# Binder variants at the interface with HPV31 E6

A loop tyrosine stood out in the modelled binding site on protein E6 of human papillomavirus 31, because it both hydrogen-bonded to the backbone of a 72-residue minibinder and lay among its nonpolar side chains. The structures and binding effects described here were all computed predictions, and none was measured.

Target sequence: MFKNPAERPRKLHELSSALEIPYDELRLNCVYCKGQLTETEVLDFAFTDLTIVYRDDTPHGVCTKCLRFYSKVSEFRWYRYSVYGTTLEKLTNKGICDLLIRCITCQRPLCPEEKQRHLDKKKRFHNIGGRWTGRCIACWRRPRTETQV

Starting binder sequence: NNMNDEELIAEGRRILKPILKLYRKGRLKPSKQMEPFFIMAVKNGGKLTDKQLIEFSKKIIEPMEVYDELLQ

The two are predicted to dock like this:
């Protein structure tokens, strides 16, 4: 579809604009399982602001199941350490609201309120392979399955 | 990136132990392509041969390059 790499949209909104196709009509396959994303999964992918991956000149996203699974694999493989938000600000020399922090479960970028909640509840942020993660409101649960990490 | 067999075995053990624990508790849903491996691993009591660990590691590592592309 986009054979020239210089012309490839990198983000879903760019692809939607280039094709002049709204999200509810946009057909996108998962890069992992090759299944077509449902309309809900296309919207979820849009909310992650993840990058489109091209294979055989065809744009791909990621379905919810595969994203959650490989996010967990990434966590176990590349976890480095966890810090409180005040320490995170010291380490990066940036305010917490100026940092990209994704949800460790669903990869959606955290909004300022979600970041502040970590400070208020004394919950740590996690470094996974050099990327900062926390939990969005929808994924805010006490971990019941990990007693050792 | 070409890891040798010893490295693949070590990485496979490190990843599989915590992931299999979550799978047994029903707290993790494997990708479609990985699900048969988890079924086999549970059937074997979590005890895998070195060859099976190498295979597991390769199946996990290859998709992680794509994961980095997604997060670019």
């Amino acid at each position: 579809m986009f054979k020239n790499p210089a012309e490839r949209p990198r983000k879903l909104h760019e692809l939607s604009s280039a094709l002049e196709i709204p999200y509810d009509e946009l057909r996108l396959n998962c890069v992992y399982c090759k299944g077509q994303l449902t309309e809900t999964e296309v919207l979820d992918f849009a909310f992650t602001d993840l990058t489109i991956v091209y294979r055989d000149d065809t744009p791909h996203g990621v379905c919810t199941k595969c994203l959650r699974f490989y996010s967990k694999v990434s966590e176990f493989r590349w976890y480095r350490y966890s810090v409180y938000g005040t320490t995170l600000e010291k380490l990066t020399n940036k305010g917490i609201c100026d940092l990209l922090i994704r949800c460790i479960t669903c990869q959606r970028p955290l909004c300022p309120e979600e970041k502040q909640r970590h400070l208020d509840k004394k919950k740590r942020f996690h470094n996974i392979g050099g990327r900062w993660t926390g939990r969005c409101i929808a994924c805010w649960r006490r971990p019941r399955t990990e007693t050792q990490v | 990136n070409n890891m040798n067999d010893e490295e693949l075995i070590a990485e496979g053990r490190r990843i599989l132990k915590p992931i299999l624990k979550l799978y047994r508790k029903g707290r993790l849903k494997p990708s479609k392509q990985m699900e048969p491996f988890f079924i086999m691993a549970v059937k074997n009591g979590g005890k895998l041969t070195d060859k099976q660990l190498i295979e597991f590691s390769k199946k996990i590592i290859e998709p992680m390059e794509v994961y980095d592309e997604l997060l670019q």

That tyrosine, target Y32, met helix 3 of the binder. Binder helices 1 and 2 and their connecting loop faced a helical stretch of the target bearing F69, V73, F76 and R77. Each round applied mutations to the working design, meaning the best binder so far, and was judged against it.

## Helices 1 and 3 across the site

In round 1, E11W+I15Q+M64V+V66W was predicted to impair binding severely. Binder E11 had formed a salt bridge with target R77, which I15 also touched. Binder M64 had rested against target Y70, V73, S74 and W78, and V66 against target V31, Y32 and V53. The variant could not be placed reliably on the target, so no new contacts explained the decline and no single mutation could be blamed. The starting design was retained.

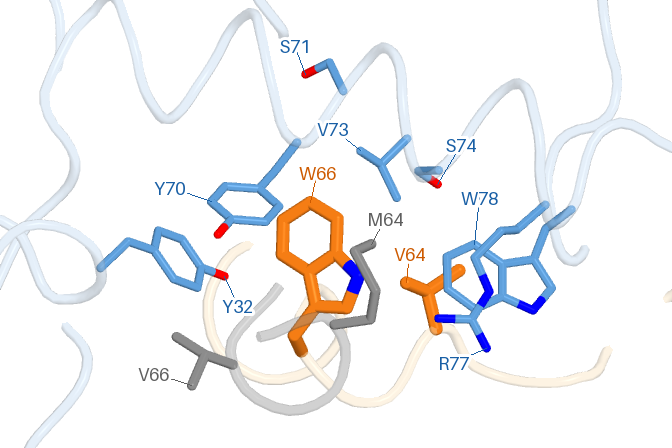
V66W and M64V are shown with old side chains in gray, new ones in orange, and target residues including Y32, Y70 and W78 in blue. These views use one predicted model apiece and draw its polar contacts as dashes; the text counts only contacts that most of the models share.

Round 2 introduced I15L+V66I+D68E+L71H, and predicted binding was stronger. Binder L15 reached target F76 as well as R77, while I66 kept target V31 and Y32 but left V53. Binder E68 preserved the salt bridge to target R131. Binder H71 held the leucine's contacts with target L50 and R131 and added a hydrogen bond to Q107. Broader packing and the new polar bond may both have helped, although their effects were not separated. This variant became the working design.

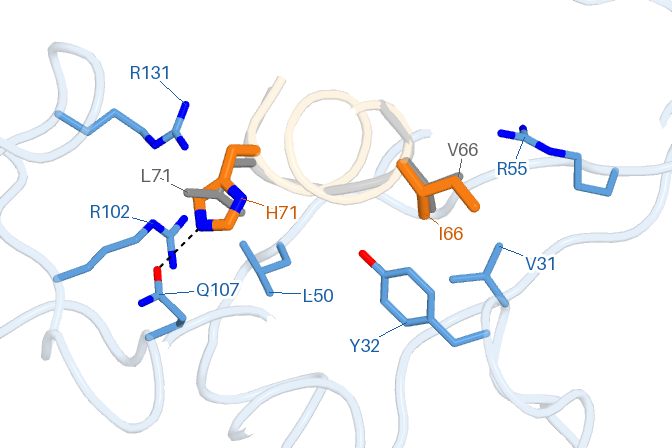
V66I and L71H are shown with target V31, Y32, L50, Q107 and R131.

## Around target Y70 and Y32

S31A, in round 3, was predicted to be neutral. Alanine still lay against target F69 and Y70 but lacked the hydroxyl for serine's hydrogen bond to Y70. That bond apparently added little, as is common when water can substitute for a partner. Serine stayed.

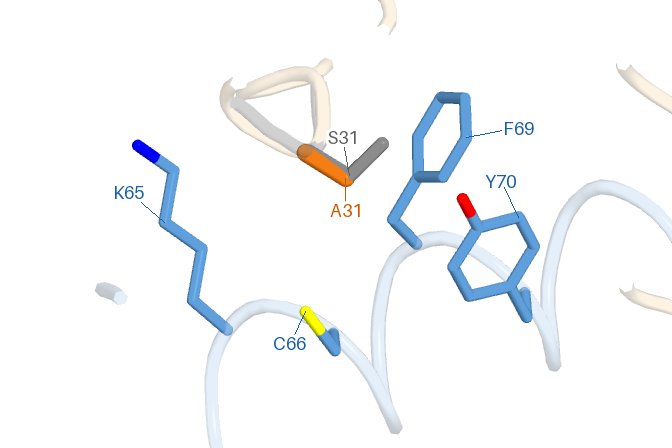
S31A is shown beside target K65, C66, F69 and Y70.

Y67L, in round 4, was predicted to improve binding slightly. The binder tyrosine had contacted target Y70, S71 and S74 and hydrogen-bonded to S71 and Q107, whereas leucine kept only the backbone hydrogen bond to target Y32. Nearby, binder L70 gained contact with target L50, and binder H71 with target R102. The helix may have settled differently, but the contacts did not clearly explain the gain. Y67L was carried forward.

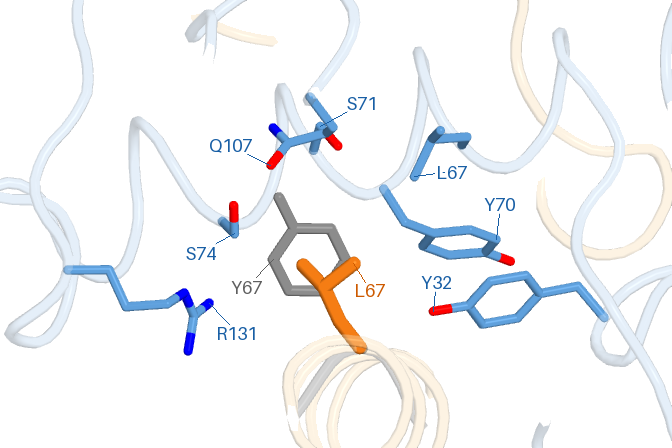
Y67L is shown with target Y32, Y70, S71, S74 and Q107.

Round 5 combined S31A+Q33E+I61V+L70M and left predicted binding about the same. Binder A31 lost the hydrogen bond to target Y70, while E33 gained one there in place of glutamine's bond to the target Y32 backbone. Binder V61 only grazed target R77, where I61 had by now no stable contact. Binder M70 covered the same hydrophobic patch as leucine, target Y32, L50, V53 and V62, and remained backbone-bonded to T51. The set was not adopted.

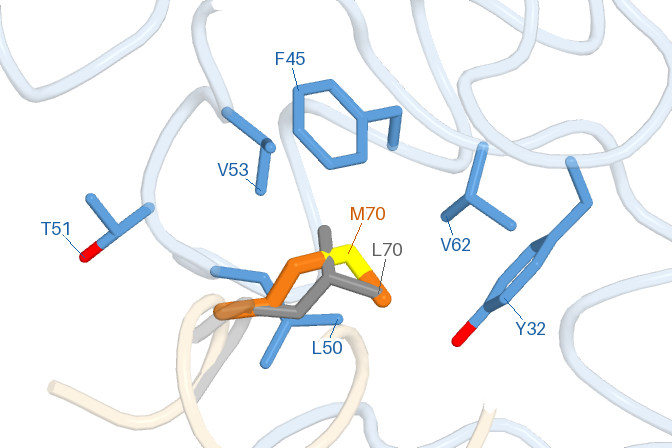
L70M is shown among target Y32, L50, T51, V53 and V62.

In round 6, S31A+I61V+L67F+L70M was predicted to be neutral. Binder A31 and V61 behaved as before, and M70 kept its patch apart from target V53. Binder F67 restored an aromatic ring against target Y70, S71, S74 and Q107, while binder I19 lost touch with target V73. The added ring contacts brought no net benefit in this combination, and the working design stood.

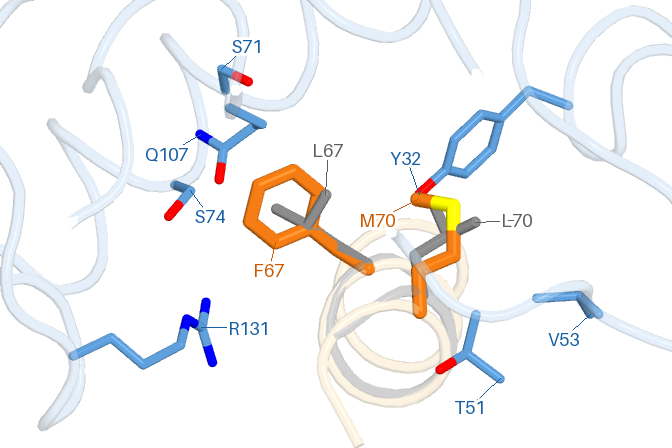
L70M and L67F are shown with target Y32, T51, S71, S74 and Q107.

With S31A+I61V+M64E+L67F in round 7, predicted binding was weaker. Binder A31, V61 and F67 sat much as in round 6. Binder E64 formed a salt bridge with target R77 and a hydrogen bond with W78, but gave up methionine's packing against target Y70, V73 and S74. M64E was the likeliest cause, though not strictly isolated, since stripping water from a carboxylate on a largely nonpolar surface can cost more than a salt bridge returns. The variant was discarded.

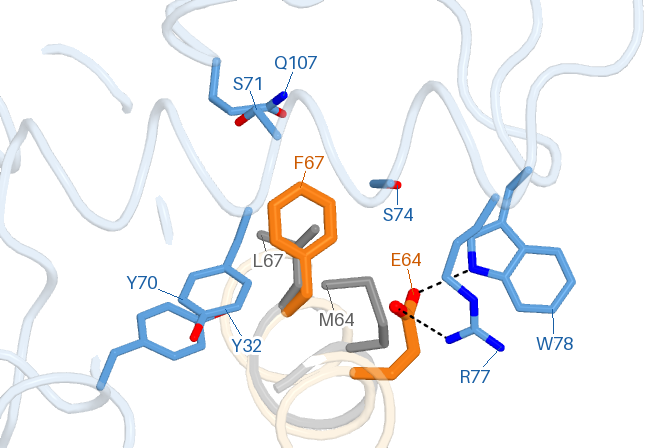
L67F and M64E are shown with target Y70, S74, R77 and W78.

## The binder loop and helix 3

Round 8 tested Q33L+L67M+E68Y+H71Q, with no appreciable change in predicted binding. Binder L33 lost the bond to the target Y32 backbone and merely brushed Y70, which binder M67 now contacted. Binder Y68 leaned on target R131 but forfeited the salt bridge and the contact with W78. Binder Q71 hydrogen-bonded to target Q107 and R131 while leaving L50 and R102. New polar bonds may have offset the losses. None of these mutations was kept.

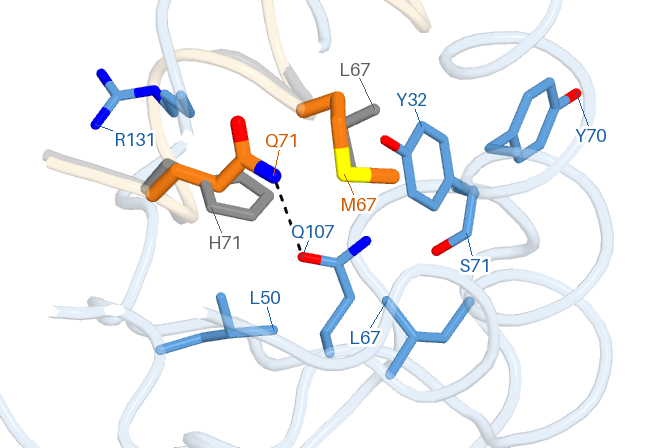
H71Q and L67M are shown with target L50, Y70, Q107 and R131.

R27L+K29E+M64Q+H71L, in round 9, was predicted to be neutral. In the binder loop, position 27 moved from target R144 to T145 and E146, and E29 formed a salt bridge with target K65. Binder L71 lost the hydrogen bond to target Q107 but stayed against L50 and R131. Binder Q64 bonded to the target Y70 backbone and lay along V73, S74 and R77, suggesting that a long, uncharged side chain could preserve packing that glutamate had lost. The working design was unchanged.

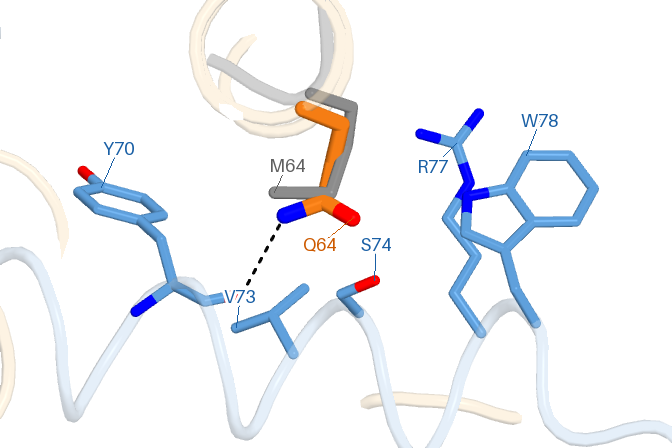
M64Q is shown with target Y70, V73, S74, R77 and W78.

In round 10, R27E+F38Q+I60S+P63L was predicted to be deleterious. Binder E27 lost target R144 and found no lasting partner. Binder Q38 exchanged aromatic packing against target F69 for a hydrogen bond to Y70, and binder S60 no longer reached target V73. Binder L63 kept proline's contacts with target Y32 and Y70. Reduced hydrophobic cover at positions 38 and 60 was a plausible but untested explanation, and the set was dropped.

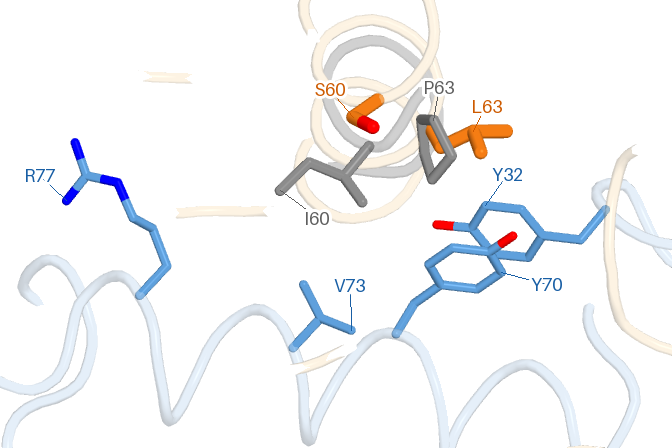
P63L and I60S are shown with target Y32, Y70, V73 and R77.

Round 11 applied S31A to the working design that now carried L67, and predicted binding was essentially unchanged. Alanine touched target C66, F69 and Y70, and the missing hydrogen bond again seemed dispensable. Serine was retained.

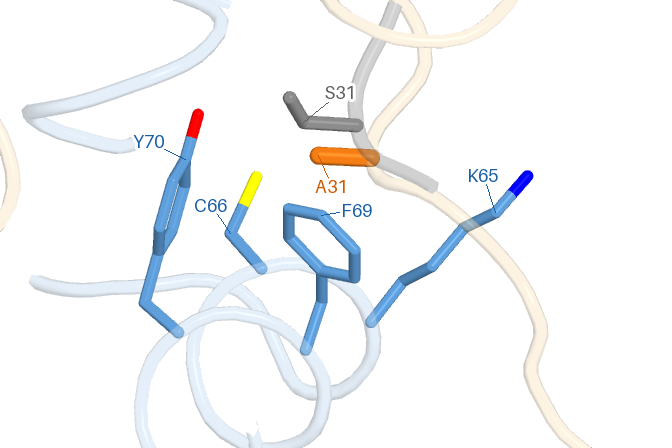
S31A is shown with target K65, C66, F69 and Y70.

L70M alone, in round 12, was predicted to be neutral. Methionine reproduced leucine's contacts with target Y32, L50, V53 and V62 and its backbone bond to T51. The patch appeared to accept either hydrophobic side chain, and the mutation was not taken forward.

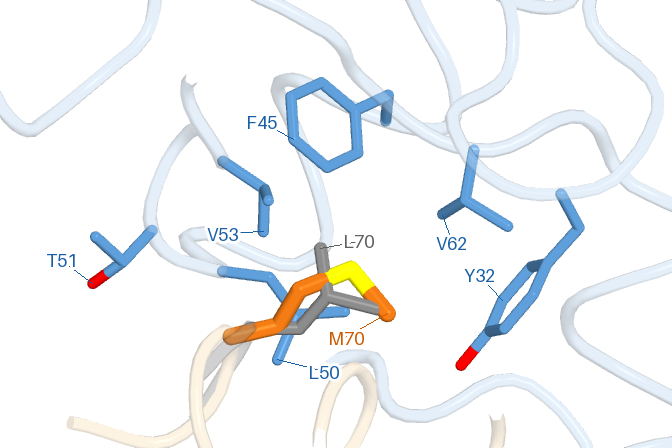
L70M is shown with target Y32, F45, L50, T51, V53 and V62.

## The hydrophobic surfaces at target F76 and Y32

In round 13, I19L+P63G+L67F+L70M was predicted to improve binding. Binder L19 kept isoleucine's contacts with target V73 and F76. Binder G63 shed proline's packing against target Y32 and Y70 but preserved the backbone bond to Y32. Binder F67 spread over target Y70, S71, S74 and Q107, and M70 over target Y32, L50 and V62.

Because L67F and L70M had belonged to a neutral set in round 6, the gain probably involved the other mutations or the combination. Removing the rigid proline might have let helix 3 seat the larger side chains better, but no variant isolated this. The set entered the working design.

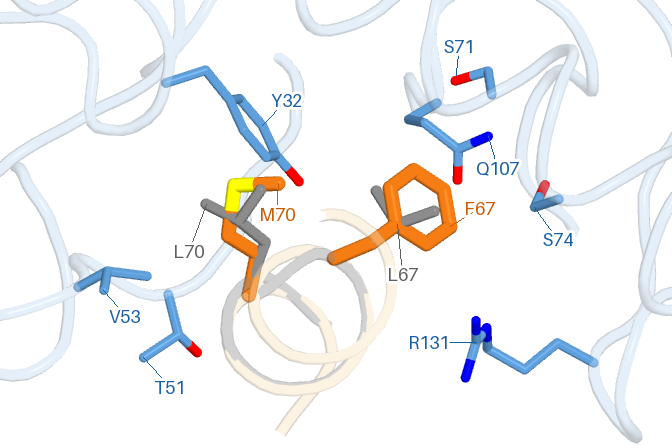
L70M and L67F are shown beside target Y32, T51, S71, S74 and Q107.

I66W, in round 14, left predicted binding about level. Tryptophan extended the contact from target V31 and Y32 to V53 and R55, while binder E69 lost its salt bridge to target R55, perhaps an even trade. This tolerance suggested that W66 alone had not caused the decline in round 1, although the backgrounds differed. Isoleucine stayed.

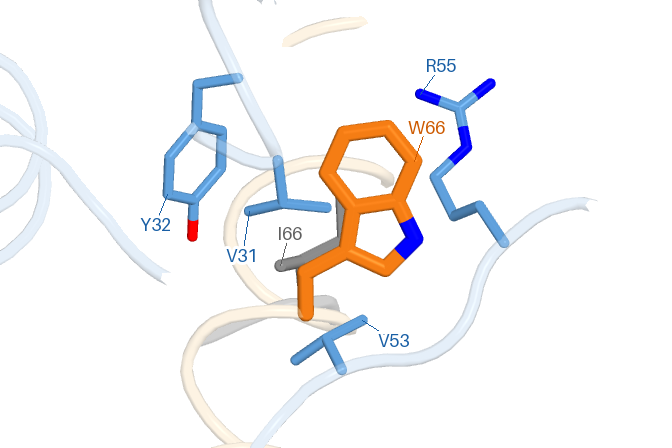
I66W is shown with target V31, Y32, V53 and R55.

The reversion L19I, in round 15, was predicted to be neutral. Isoleucine touched target F76 but no longer V73, and binder I60 lost target F69. Either isomer evidently served, making I19L an unlikely source of the gain in round 13. Leucine remained.

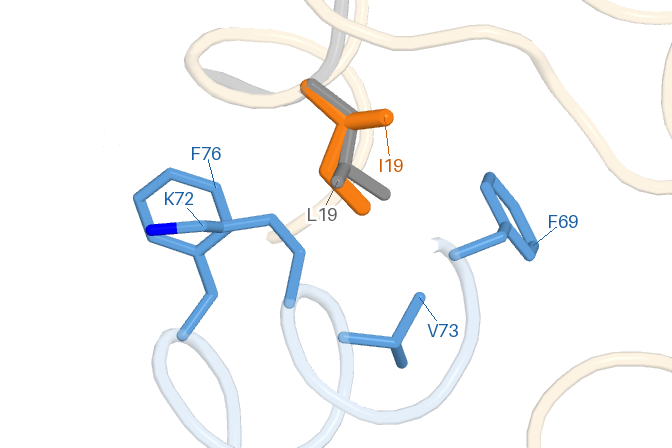
L19I is shown with target F69, K72, V73 and F76.

## The whole interface

The round 13 variant ranked best overall, with predicted binding far stronger than that of the starting design, from which it differed by I15L+I19L+P63G+V66I+Y67F+D68E+L70M+L71H.

Final binder sequence: NNMNDEELIAEGRRLLKPLLKLYRKGRLKPSKQMEPFFIMAVKNGGKLTDKQLIEFSKKIIEGMEIFEEMHQ

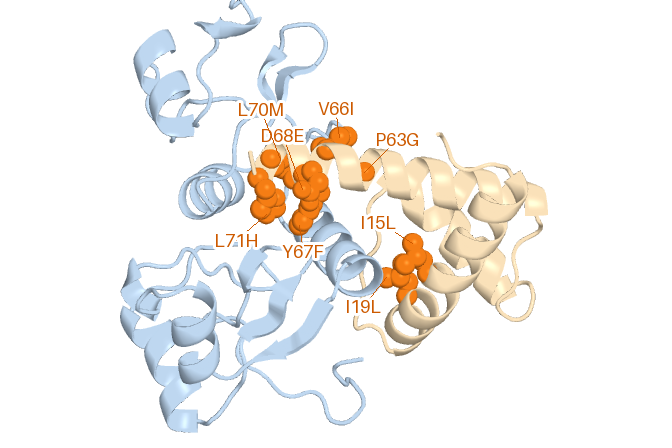
The final complex is shown with the target in pale blue, the binder in pale orange, and side chains that differ from the start as orange spheres.

The predictions favored a binder that covered target F69, V73 and F76 with nonpolar side chains, here at binder positions 15, 19, 22, 28, 34, 38 and 60. Along binder helix 3, they favored a long, uncharged residue at 64, a hydrophobic residue at 66, and leucine or methionine at 70, with backbone hydrogen bonds to target Y32 and T51. Binder position 67 did not need a hydroxyl, and phenylalanine there was favored only in a set that included glycine at 63.

Around this core, the best design paired binder acids at 11, 68 and 69 with target R77, R131 and R55, and binder H71 with target Q107, although the polar bonds at 68 and 71 were replaceable within larger sets. The changes to avoid, each inferred from grouped mutations, were a negative charge or possibly a short branched side chain at binder position 64, polar replacements at 38 and 60, and simultaneous disruption of positions 11 and 15 beside target R77.